Single and paired substitutions in a minibinder against a DUF2059 domain-containing protein

The target is a DUF2059 domain-containing protein from unclassified Synechococcus, possibly one domain of it: MTTQASVLGLLLVSNVPVLAQPPSEALVREALACTRAEERFTVGRDNGFQAGFNSVASSSMLPEAVKQEILRRFQRVADQVFSWRDVESRFIELYQTHYTKAELEGLMRFCSDPAYRALVEADLKMIPASMQIGVEFQPQIQSLMQKELEEVFQELSK

The starting binder is an 86-residue minibinder: EDDDEDIAEAIMERLIKLAKEIIKDLKEKYGDDDDDEIEFFVMQLLAQLLSFYFLFFGDFNPELFLKFLRRLISSSSFRRRRRRRR

The site on the target is mostly helical. Its centre is greasy, built from F49, F53, V56, I70, F74, V77 and V81. Charged residues (E69, R73, D86, R90, E93) lie around it, the loop S60 to P63 closes one end, and a separate helix offers L149, E150, V152, F153 and L156. Binder helices 1 and 2 cover the centre, while helices 3 and 4 meet the separate helix. Every structure here is a model, and every verdict on whether a substitution helps, hurts or leaves binding alone comes from computation, not from an experiment.

1. The first candidate carries L45P + L46F, both in binder helix 2. In the starting binder, L45 sits against target F49, F53, V56 and F74, and L46 touches F74. The predicted effect is negative, so the starting binder remains the parent sequence. P45 keeps only F74, F46 also stays on F74, and the whole pose shifts. Proline cannot supply the backbone hydrogen bond a helix expects, which probably disturbs helix 2, though the paired change at 46 may contribute.

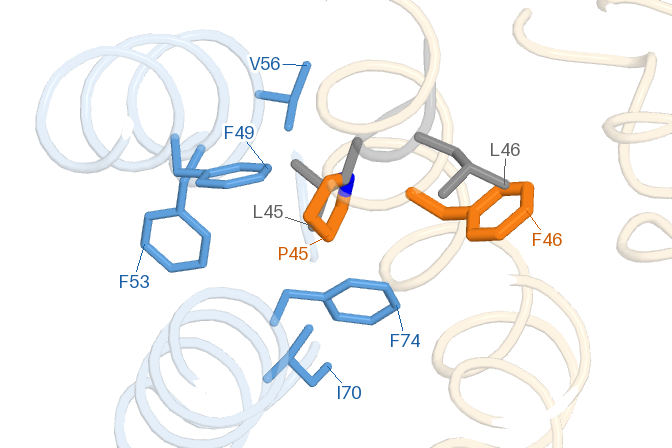
Close-up of L45P + L46F, with the old side chains in gray, the new ones in orange and target residues F49, F53, V56, I70 and F74 in blue. Throughout, dashed lines are the polar contacts of just the one model drawn; the discussion ignores those that don't recur across predictions.

2. Next come Q48V + Y53V, again in helix 2. Q48 lies on target G52, and Y53 lies on target F82. By the model, this candidate is more likely to bind than its parent, and both substitutions are carried forward. The two valines hold the same neighbours, and binder L26 newly reaches target R73. A plausible reason is that small nonpolar side chains suit these greasy contacts better than polar ones, but the pair was not separated.

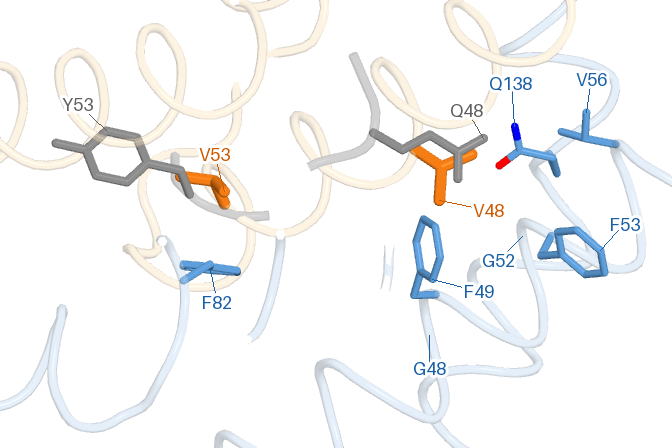
Close-up of Q48V + Y53V with target residues G48, F49, G52, F53, V56, F82 and Q138.

3. This candidate has D34L, at the start of helix 2, and R82W, in helix 4. D34 rests on target L62, while R82 has no lasting contact with the target. The modelled interface improves, and both changes join the parent sequence. L34 now touches L62 and P63, and W82 lies against Q146, L149, E150 and F153. Replacing charge with nonpolar surface beside greasy residues probably helps, although the share owed to each substitution is unknown.

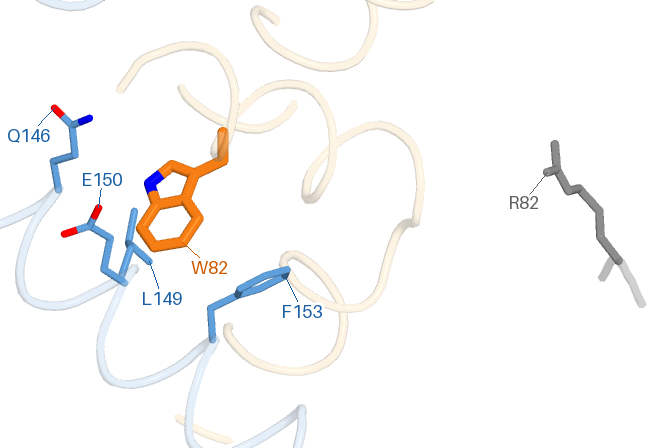
Close-up of R82W, with the old binder laid onto the new pose, and target residues Q146, L149, E150 and F153.

4. E37Q + F41H changes two helix 2 positions. E37 hydrogen-bonds to target S60 and to the backbone of M61, and touches L62. F41 is buried among F53, V56, A57, S60, L62, K67 and I70. The pair is expected to reduce affinity, and the parent sequence stands. Q37 retains only L62; H41 gains a hydrogen bond to S60 but loses F53. Histidine is more polar than phenylalanine, a likely handicap in a greasy pocket, but the loss at 37 may matter too.

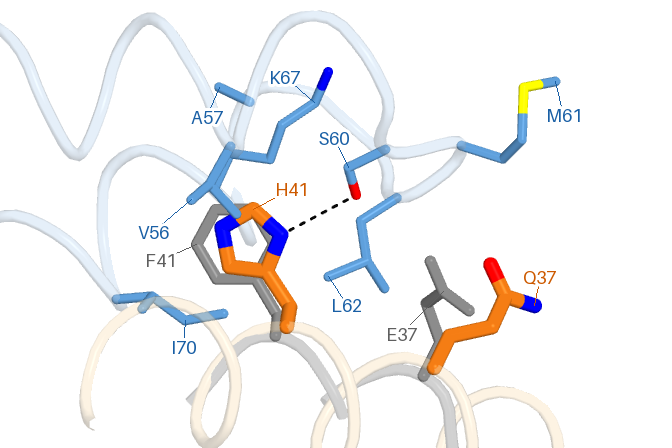
Close-up of F41H + E37Q with target residues V56, A57, S60, M61, L62, K67 and I70.

5. V42E is in helix 2 and R70W in helix 3. V42 touches target I70 and F74, whereas R70 has no steady partner there. The modelled interface deteriorates, and neither change is kept. E42 stays against I70 and F74, and W70 even adds contacts with V152 and L156. The likeliest fault is a negative charge placed against two nonpolar residues, which the new tryptophan contacts do not make up for.

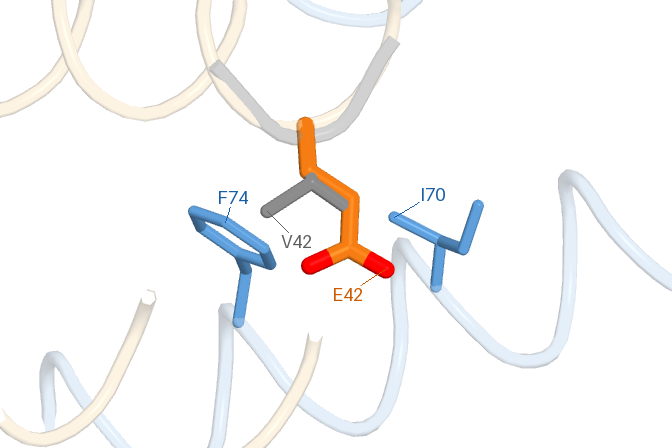
Close-up of V42E with target residues I70 and F74.

6. R14G falls in helix 1 and I38Y in helix 2. R14 lies along target V81, and I38 only grazes L62 and V66. The predicted effect is strongly negative, and the parent sequence is unchanged. G14 all but loses V81. Y38 settles on L62, yet binder L26 lets go of E69 and R73, and L34 of P63. Glycine has no side chain to offer and makes helices more flexible, which may explain part of the drop; the contribution of Y38 cannot be separated.

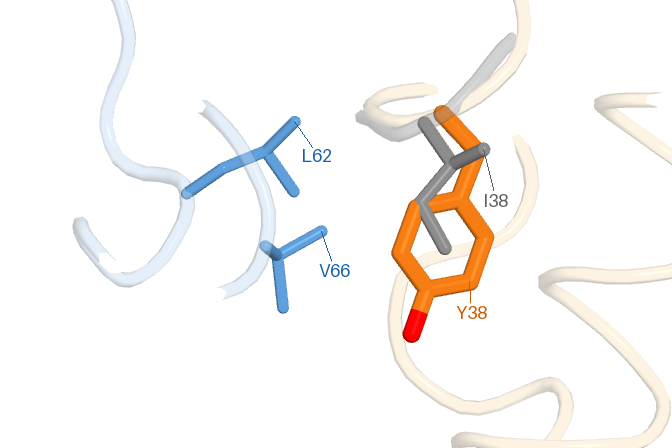
Close-up of I38Y with target residues L62 and V66.

7. E37D + F41N returns to two positions in helix 2. In the parent sequence, E37 bonds to S60 and the M61 backbone and touches L62, while F41 fills the pocket from F53 to I70. This candidate is much less likely to bind, by the model, and is dropped. D37 keeps only L62, and N41 is left with L62 and a hydrogen bond to S60. A short polar side chain probably cannot replace the lost aromatic surface, though D37 may add to the damage.

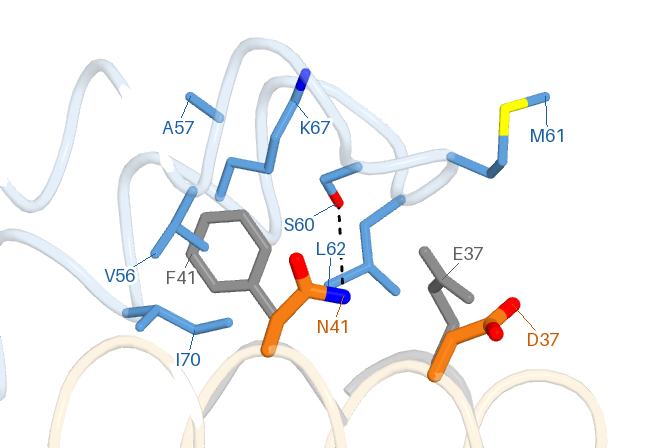
Close-up of F41N + E37D with target residues V56, A57, S60, M61, L62, K67 and I70.

8. F41Y + L45I makes two conservative changes in helix 2. F41 has the broad set of pocket contacts already described, and L45 touches target F49, F53, V56 and F74. Even so, the pair is expected to reduce affinity, and the parent sequence holds. Y41 reaches every residue that F41 did, while I45 loses V56. The contacts account for little of this result; the tyrosine hydroxyl may sit poorly in a mostly nonpolar pocket.

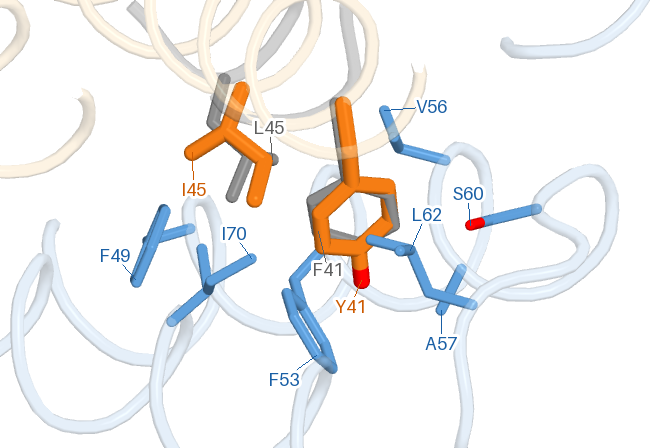
Close-up of F41Y + L45I with target residues F49, F53, V56, A57, S60, L62 and I70.

9. Here L45F in helix 2 is joined by R83L in helix 4. L45 has its four greasy neighbours, F49, F53, V56 and F74, and R83 has no steady contact. The predicted effect is negative, and both substitutions are discarded. F45 touches G52, F53, L71 and F74 but gives up F49 and V56, while L83 gains F153. A larger ring probably does not fit the space leucine occupies, although R83L could also be at fault.

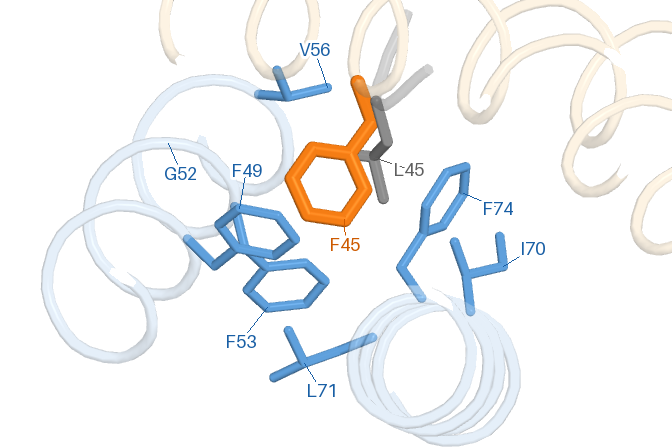
Close-up of L45F with target residues F49, G52, F53, V56, I70, L71 and F74.

10. L46F in helix 2 is tried with R79E in helix 4. L46 touches target F74, and R79 touches F153. By the model, the candidate is less likely to bind, so the parent sequence continues. F46 adds V77 to F74, and E79 still meets F153, but binder F57 leaves V87 and W82 leaves E150. The contacts do not settle the cause; the charge reversal at 79 and the bulkier ring at 46 are both suspects.

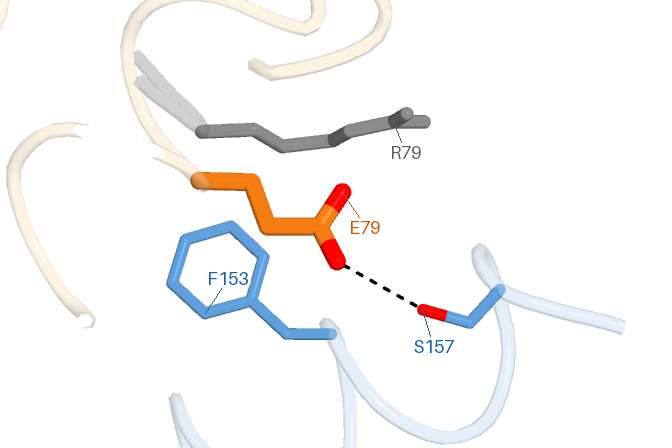
Close-up of R79E with target residues F153 and S157.

11. L34I sits at the start of helix 2 and L69A in helix 3. L34 touches target L62 and P63, and L69 touches L149. The predicted effect is neutral, and the parent sequence is retained. I34 keeps L62 without P63, while A69 barely grazes V152. Isoleucine is as greasy as leucine, which may be why the change at 34 is tolerated, unless the two substitutions offset each other.

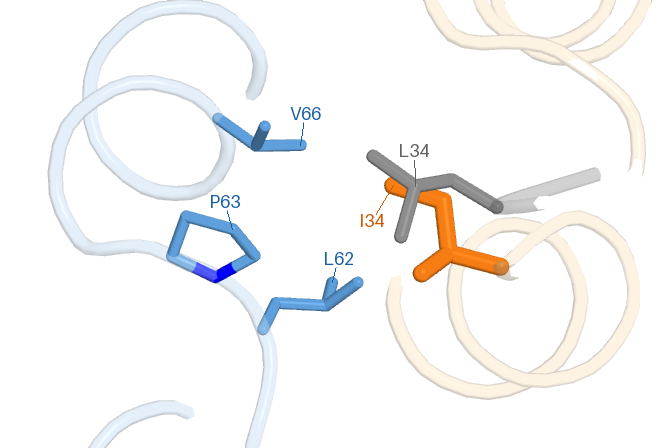
Close-up of L34I with target residues L62, P63 and V66.

12. V53L in helix 2 is combined with R86L at the binder's C-terminal end. V53 touches target F82, and R86 forms a salt bridge with E150. The modelled interface deteriorates, and the parent sequence is kept. L53 stays on F82, where binder F52 joins it, but L86 touches nothing on the target. Leucine offers E150 neither charge nor polarity, a possible reason for the loss, though V53L is not excluded.

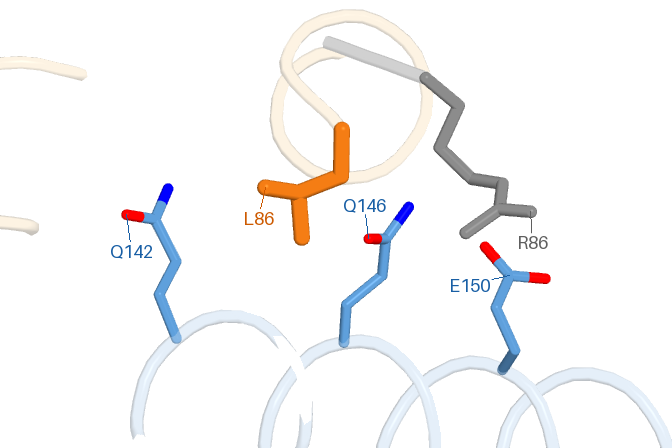
Close-up of R86L with target residues Q142, Q146 and E150.

13. D4E + D25H alters two acidic residues of helix 1. D4 pairs with target R90 but lies close to the like-charged E93, and D25 forms a salt bridge with R73. Predicted affinity is essentially unchanged, so neither substitution is adopted. E4 still pairs with R90, and H25 hydrogen-bonds to R73 and rests on it. Each replacement keeps a polar link to its arginine, which may be why little changes.

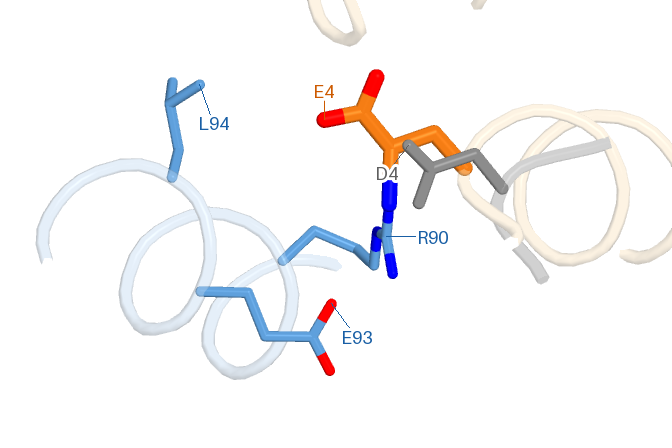
Close-up of D4E with target residues R90, E93 and L94.

14. K29L in helix 1 is paired with R86Q at the C-terminal end. K29 forms a salt bridge with target E69, and R86 forms one with E150. No real change in binding is expected, and the parent sequence stays. L29 touches nothing on the target, Q86 barely meets E150, and binder Y30 loses its hydrogen bond to E69. Salt bridges can return little net gain because charges must shed water to form them; that may apply here, unless the two effects cancel.

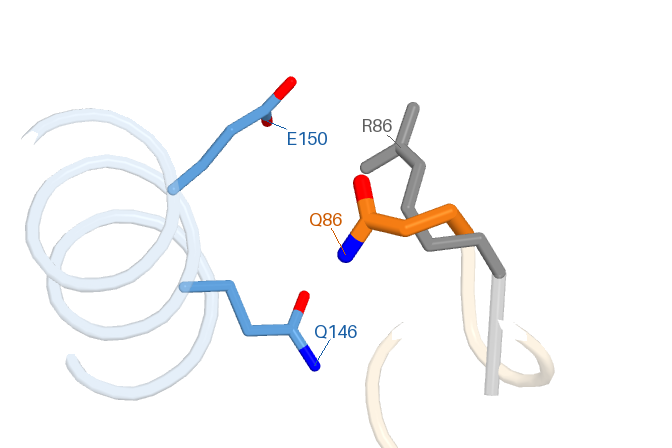
Close-up of R86Q with target residues Q146 and E150.

15. D4E reappears, now with G58F in the loop after helix 2. D4 pairs with target R90 near E93, and G58 has no steady contact. Once more the model sees no meaningful difference, and the parent sequence is left as it was. E4 rests on R90 and E93 but this time forms no salt bridge, and F58 finds no partner on the target. With nothing gained at 58, a flat result is unsurprising.

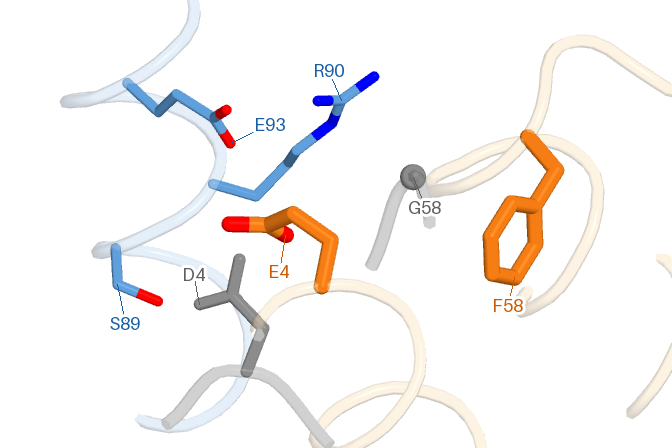
Close-up of D4E + G58F with target residues S89, R90 and E93.

16. L15I is in helix 1 and L46A in helix 2. L15 touches target V81, and L46 touches F74. The candidate is expected to enhance affinity, and both substitutions enter the parent sequence. I15 and A46 keep those same neighbours, and binder I11 gains V81, while L49 loses F74, F57 loses V87 and W82 loses E150. The contact changes do not clearly explain the gain; a smaller nonpolar side chain at 46 may simply fit better beside F74.

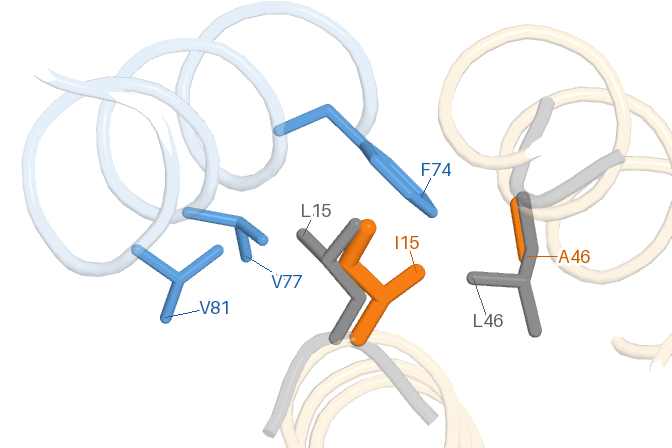
Close-up of L15I + L46A with target residues F74, V77 and V81.

The best design of the run is therefore the sequence from the sixteenth candidate, carrying L15I, D34L, L46A, Q48V, Y53V and R82W: EDDDEDIAEAIMERIIKLAKEIIKDLKEKYGDDLDDEIEFFVMQLAAVLLSFVFLFFGDFNPELFLKFLRRLISSSSFRRRWRRRR

The model rates it far more likely to bind than the starting binder, and its interface is predicted with confidence.

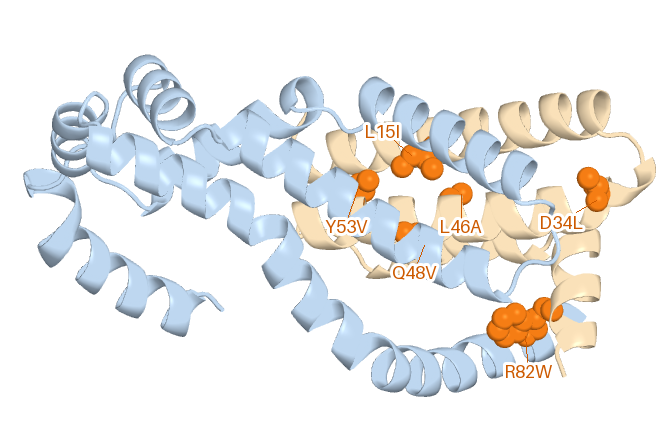
The whole final complex, with the target in pale blue, the binder in pale orange and the side chains that differ from the start as orange spheres.

What this target wants, as far as the predictions show, is a greasy helical face with charges at its edges. Binder helix 2 carries the centre. Position 41 favors phenylalanine: histidine, asparagine and tyrosine all came with losses, always alongside a second change. Position 45 favors leucine, since proline, isoleucine and phenylalanine all came in weaker candidates. Position 42 should stay nonpolar beside I70 and F74. At 46, alanine arrived with a gain, and phenylalanine twice with a loss. Valines at 48 and 53 suit G52 and F82, and leucine at 34 suits the L62 and P63 loop, with isoleucine apparently tolerated.

Helix 1 adds nonpolar contacts through I11, I15, L18 and I22, against V81, V77, R73 and F74. On the separate target helix, W82 meets L149 and F153, helped by I73 and F78.

The edges are more forgiving. D4, D25, K29 and R86 can pair with R90, R73, E69 and E150, yet several replacements there were predicted neutral. Leucine at 86 is less attractive than arginine or glutamine, though it was tested only with V53L. E37 is best left alone, because both of its replacements came with losses, but each was paired with a change at 41.

The predictions favor avoiding charge or added polarity in the central pocket, proline within helix 2, and glycine at position 14, the last with some doubt because I38Y came with it.